The target is a bacterial BlaI/MecI/CopY family transcriptional regulator.

Target sequence: MKELTKGEEQVMQVIWNIGQGFANEIIAAFPEPKPAYNTVLTVIKILENKGFVTHETFCRANRYSAIISKEEYSQRYLGSVVERYFNNSYLDLVSSFAKKENFSIEELESLKKVIDEAIENEKK

Starting binder sequence: SEEEEAELKAEAEVMLKDFVRLARRVLKKVEDEDIKEEIEEAIDGLQRLYNLGDYKHAKTLIPVFSKALRSLEQ

Here is the predicted structure of the unmutated complex.
């Protein structure tokens, strides 16, 4: 699954929240400050190319909706967090400093569950 | 359940706010630019995990990163 940039995710959050909408409805659902119309259309086109958004055409306007659900993307996003922090050199660096603070067996078991769940979600 | 989800959200929100406060305090003390970047990326990653609604995993990961941050503060 392709990863979203911060700006792309912001647009997806709005689309997921309203379910579907024309571009003006999507803009209206943004928190302040509202994005420019052409900016939103540019991001929507990127999201369509990435397979996150589709549209249905009504006369003179497109109504956009999500192909990938928020729940589906969220599960895959967990995998990227785990990979970044537990398979990268960052984990090694942070771990060398964290050795001064002992992790309990319970904390380690909880972390293992998160890693296991992320791996399981990647197999989907 | 909706009630269970709302409780997880509220708990994760408090934990995330506390984490961000700690992280920003540590950022003021750390001079290594690579470490600063990793801290900022951790803030962003946990915030996005929370914004995507994965409160359960956010609640699990936040204490781990907080513990690492406290070791940097010493």
């Amino acid at each position: 699954m392709k990863e979203l940039t911060k700006g792309e995710e912001q647009v997806m959050q709005v689309i997921w929240n309203i379910g579907q909408g024309f571009a003006n409805e999507i803009i209206a659902a943004f928190p302040e400050p509202k994005p420019a119309y052409n900016t939103v259309l540019t991001v929507i086109k990127i999201l369509e190319n990435k397979g996150f958004v589709t549209h249905e055409t009504f006369c003179r306007a497109n109504r956009y909706s999500a192909i990938i659900s928020k729940e589906e993307y969220s599960q895959r996003y967990l995998g990227s967090v785990v990979e970044r922090y537990f398979n990268n050199s960052y984990l090694d660096l942070v771990s060398s400093f964290a050795k001064k603070e002992n992790f309990s067996i319970e904390e380690l078991e909880s972390l293992k569950k998160v890693i296991d769940e992320a791996i399981e979600n990647e197999k989907k | 359940s909706e009630e269970e989800e709302a409780e997880l959200k509220a708990e994760a929100e408090v934990m995330l706010k506390d984490f961000v406060r700690l992280a920003r305090r540590v950022l003021k003390k750390v001079e290594d630019e690579d470490i600063k970047e990793e801290i900022e990326e951790a803030i962003d990653g946990l915030q996005r995990l929370y914004n995507l609604g994965d409160y359960k995993h956010a609640k699990t990961l936040i204490p781990v990163f907080s513990k690492a941050l406290r070791s940097l503060e010493q």

All structures and binding outcomes here were computed, and none was measured.

The first variant carried L52A, in the binder's helix 2, where leucine had nestled among target W16, Y73, S74 and Y77. The binder ended up with far worse predicted binding than the starting design, which remained the reference. No reliable pose emerged, probably because alanine was too small to fill this aromatic pocket.

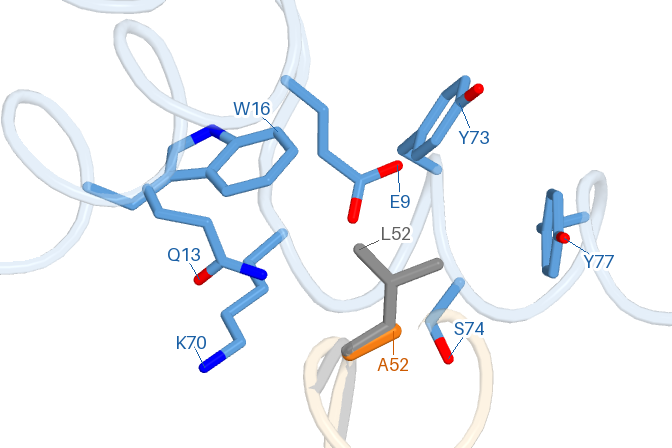
L52A overlaid on the earlier pose, with the old side chain gray, the new one orange, and target residues, including W16, Y73 and Y77, blue. The close-ups each come from a single predicted structure, whose polar contacts are dashed; a bond that most other predictions lack is treated as absent in the text.

L49K changed a helix 2 leucine lying against target Y77 and L78, and the accompanying Q74Y changed a terminal residue grazing target E101. I'd call the pair a heavy loser for predicted binding. The binder could not be placed with confidence. Burying a charge was the likelier problem, though neither mutation was tested alone.

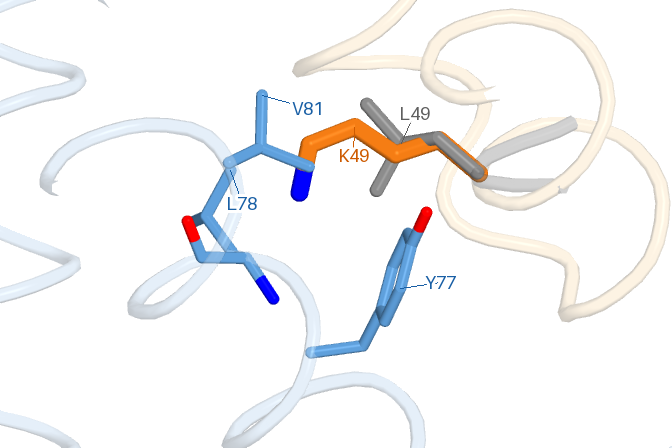
L49K overlaid on the earlier pose, beside target Y77, L78 and V81.

S71T and L72A were modeled together in helix 3, where both original residues touched target F97 and the serine hydrogen-bonded to its backbone. They appeared to leave predicted binding unaffected and were not kept. Threonine bonded to target N102 instead and alanine made no lasting contact, suggesting that the original contacts were dispensable.

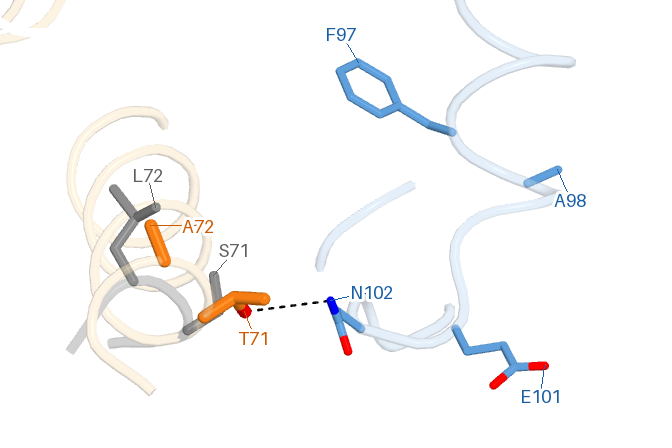
S71T and L72A near target F97, E101 and N102.

E38K reversed the charge of a helix 2 residue resting on target Y90. Following this mutation, predicted binding was reduced. The pose was too uncertain for contacts to explain why.

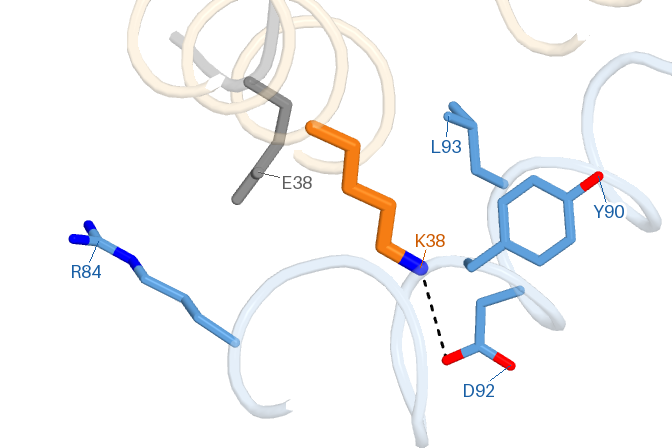
E38K near target R84, Y90, D92 and L93.

T60V replaced a helix 3 threonine lying against target S110 and V114. This variant was predicted to be a stronger binder than the reference and took its place. Valine kept both contacts, and binder G45 gained a backbone hydrogen bond to target Y77. Exchanging a hydroxyl for a methyl probably suited the nonpolar surface of V114 while preserving the shape.

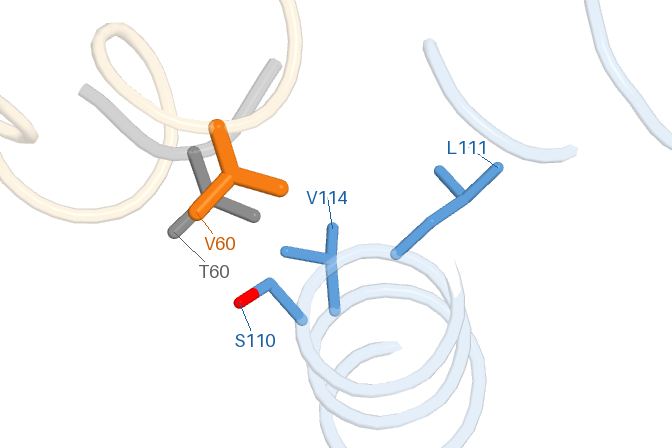
T60V beside target S110, L111 and V114.

E38I put a hydrophobic side chain in place of the glutamate on target Y90. The binder ended up binding worse in the prediction. Isoleucine still touched Y90, so the contacts did not account for the loss.

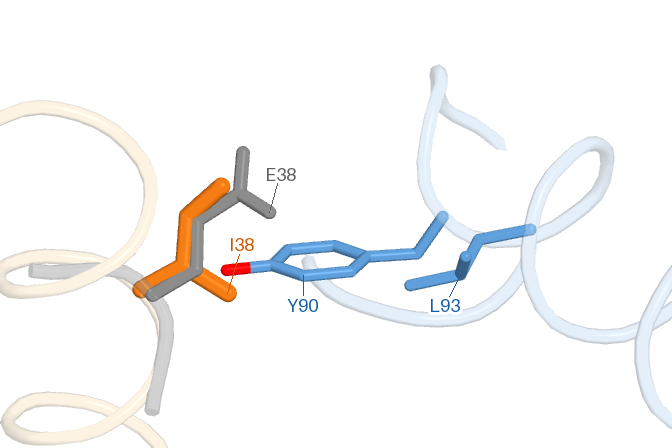
E38I beside target Y90 and L93.

F65H altered the helix 3 phenylalanine that sat against target Y85 and F86. I'd call it a major loser for predicted binding. No dependable pose was found, and the smaller, more polar ring was presumably a poor partner for this aromatic patch.

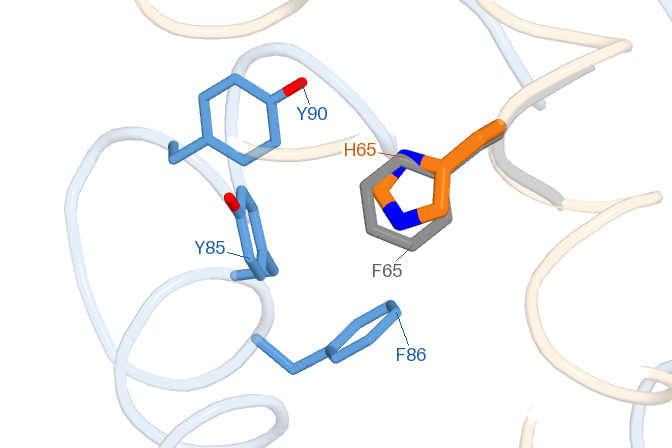
F65H overlaid on the earlier pose, near target Y85, F86 and Y90.

F65L offered the same target rings, Y85 and F86, an aliphatic side chain. As modeled, it appeared to impair binding, though less severely than histidine. Leucine held on to F86 but lost Y85, suggesting that the site needed phenylalanine's reach as well as its hydrophobicity.

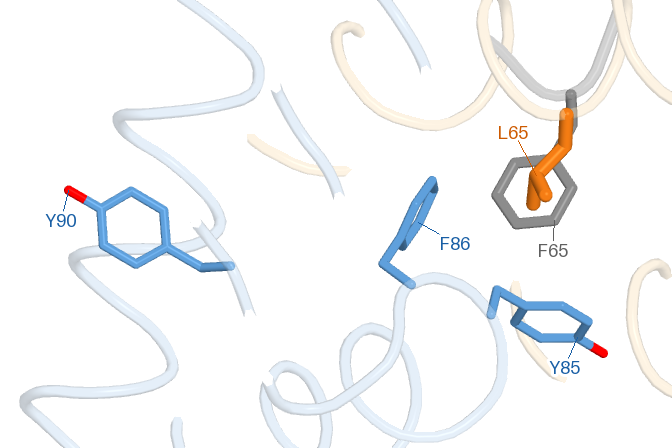
F65L near target Y85, F86 and Y90.

L49W enlarged the leucine that met target Y77 and L78. Following this mutation, predicted binding was sharply reduced. The binder had no convincing pose, perhaps because tryptophan was too bulky for a site fitted to a medium-sized nonpolar residue.

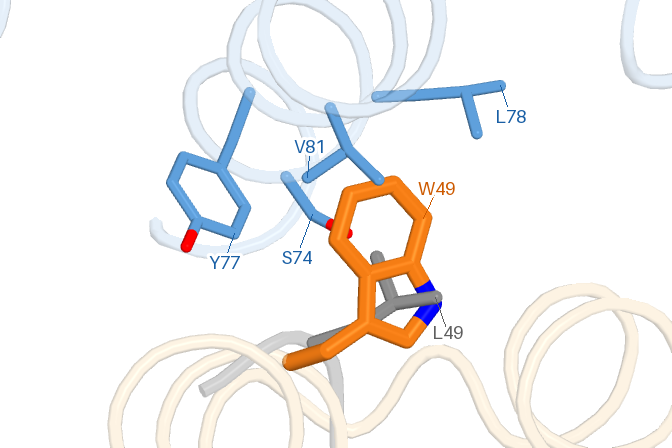
L49W among target S74, Y77, L78 and V81.

E38D shortened the glutamate on target Y90, while K67R replaced a helix 3 lysine that lay on target F103 and formed a salt bridge with E107. This variant was a weaker predicted binder than the reference. Aspartate left Y90 and only brushed target Y85, whereas arginine kept the lysine's contacts and added target E101. The loss at position 38 was a plausible cause, but the effects were not separated.

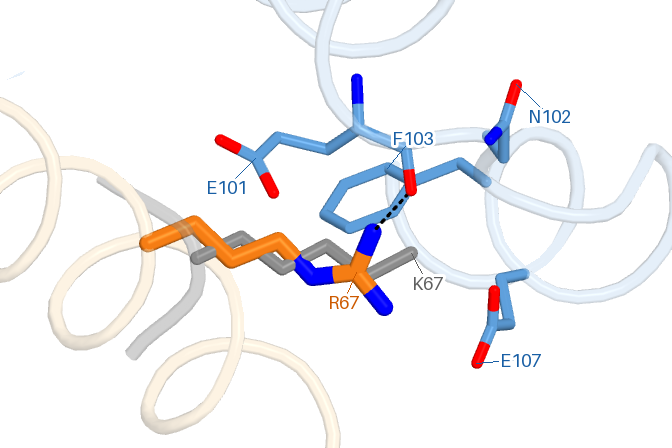
K67R near target E101, N102, F103 and E107.

H57N and P63M came together in helix 3. The histidine had touched target L78 and V114 and hydrogen-bonded to E117, while the proline had no consistent partner. The binder ended up with better predicted binding and became the reference. Asparagine preserved the histidine's contacts, and methionine reached target F103 and E107. Elsewhere, binder N51 gained a backbone hydrogen bond to target K70, binder G45 lost its bond to target Y77, and binder D54 approached the like-charged target E117. Added packing and the removal of a helix-straining proline may have helped, but neither mutation could be credited alone.

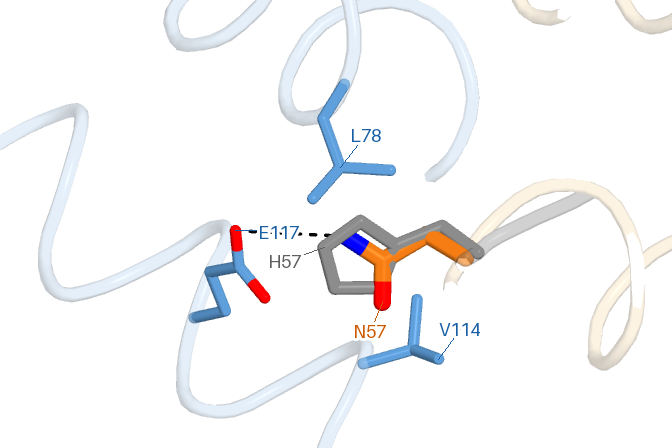
H57N beside target L78, V114 and E117.

R48H replaced a helix 2 arginine that lay along target E9 and Y77, formed a salt bridge with E9 and hydrogen-bonded to the target's L4 backbone. I'd call it a loser for modeled binding. Histidine still touched E9 and Y77, but a hydrogen bond replaced the salt bridge, the L4 bond vanished, and binder D44 stopped packing against target K6. Arginine's length and charge probably both mattered.

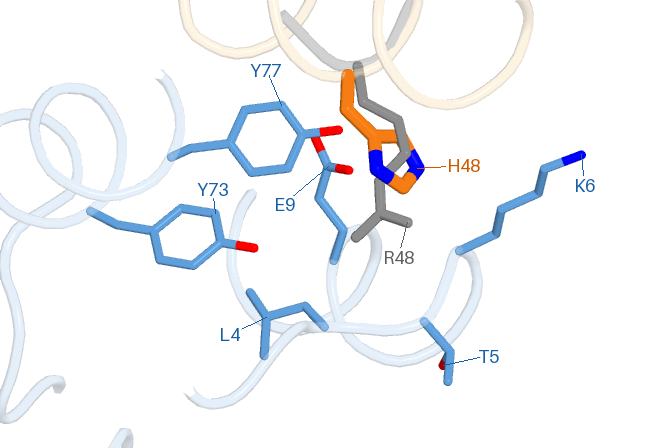
R48H near target L4, K6, E9 and Y77.

N57T changed the asparagine that touched target L78 and V114 and bonded to E117. In the model, it appeared to impair binding severely. No trustworthy pose remained. Threonine branches close to the backbone and may have lacked the polar reach that histidine and asparagine shared.

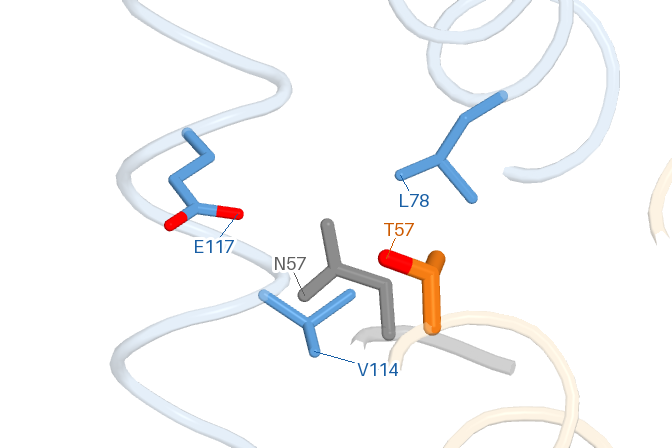
N57T beside target L78, V114 and E117.

G45A added a methyl group in helix 2, where glycine had only skimmed target Y77, V81 and Y85. Following this mutation, predicted binding was enhanced, and the variant became the reference. Alanine's contacts stayed just as light. Binder E41 gained a salt bridge with target R84, while binder A42 and D44 lost packing against target Y85 and K6, respectively. These shifts offered no clear explanation, but alanine may have steadied the helix.

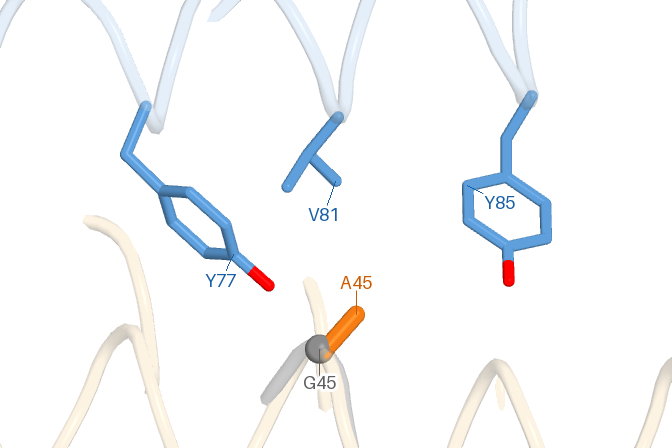
G45A facing target Y77, V81 and Y85.

K67Y replaced the lysine that rested on target F103, bonded to the N102 backbone and paired with the charge of E107. This variant was predicted to be a far weaker binder than the reference. Tyrosine kept F103 and both touched and hydrogen-bonded to target K100, but gave up N102 and E107. Binder V64 picked up target L93, and binder L61 lost target V114. The new contacts apparently could not make up for the missing ones, especially the salt bridge.

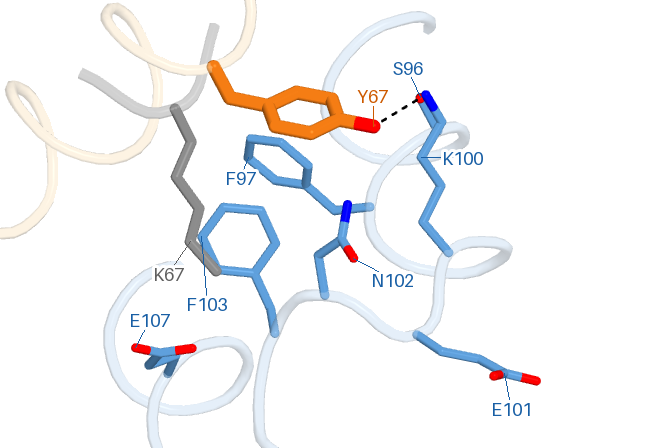
K67Y near target K100, N102, F103 and E107.

A42Q lengthened a helix 2 residue that made a backbone hydrogen bond to target Y85. The binder ended up predicted to bind about as well as before, so the reference stood. Glutamine kept the bond and added packing against Y85, seemingly to little benefit.

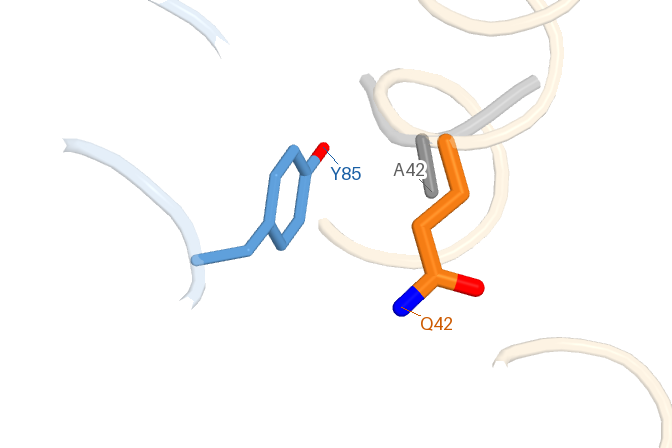
A42Q beside target Y85.

E33P changed a helix 2 residue with no persistent target contact. I'd call it neutral for predicted binding, and it was not kept. Proline also stayed clear of the target, which probably helped make it tolerable.

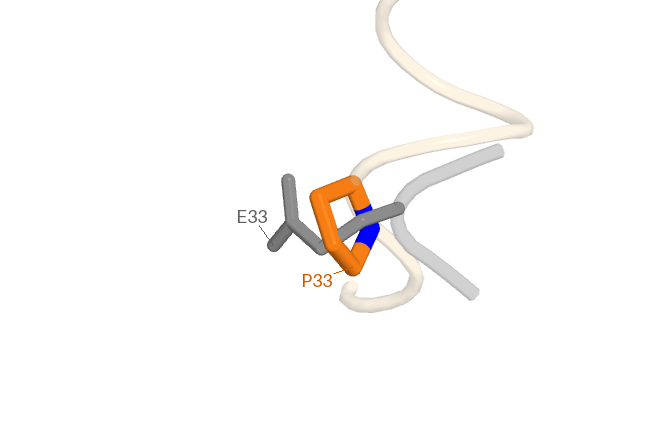
E33P, with no target residue close enough to be drawn.

E3A, at a helix 1 position outside the interface, was combined with A42Q, at the alanine whose backbone bonded to target Y85. As modeled, the pair appeared to leave binding unaffected, and the reference stayed. Glutamine leaned on Y85 without the backbone bond, and binder F65 lost contact with target F86. As with A42Q alone, the longer side chain seemed to offer no net gain.

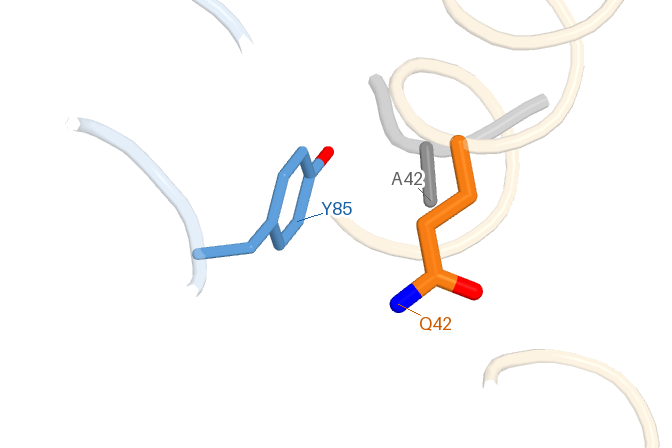
A42Q in the double mutant, beside target Y85.

The best design carried T60V, H57N, P63M and G45A. It had a confidently modeled interface and was predicted to bind far better than the starting design.

Final binder sequence: SEEEEAELKAEAEVMLKDFVRLARRVLKKVEDEDIKEEIEEAIDALQRLYNLGDYKNAKVLIMVFSKALRSLEQ

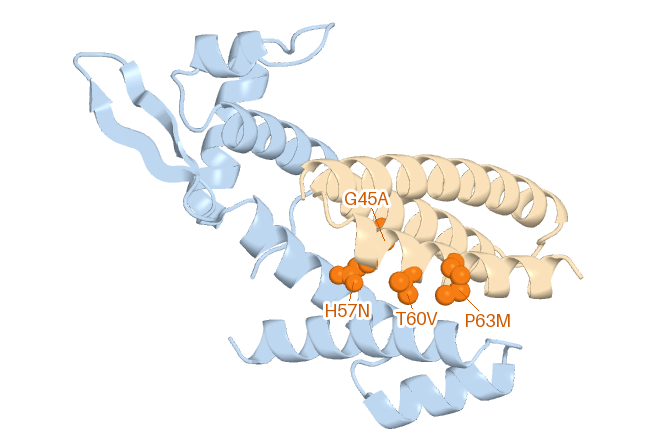
The final complex, with the target pale blue, the binder pale orange and side chains that differ from the start as orange spheres.

The predictions favored a closely fitted hydrophobic face on binder helices 2 and 3. They called for leucine at 52 in the pocket around target W16, Y73 and Y77, leucine at 49 against target Y77 and L78, and phenylalanine at 65 across target Y85 and F86. Valine was preferred to threonine at 60, and binder L61, M63 and V64 extended this face, although their separate contributions were untested. Alanine was preferred to glycine at 45.

Around that face, the predictions favored polar side chains able to reach their partners: arginine at 48 for target E9 and the L4 backbone, lysine at 67 for target E107 and the N102 backbone, and asparagine or histidine at 57 for target E117. They also favored leaving glutamate at 38, even though it was not among the final contacts. The changes to avoid were shrinking 52, putting bulk or probably charge at 49, making 65 smaller or more polar, placing threonine at 57, and giving up the long, positively charged side chains at 48 and 67.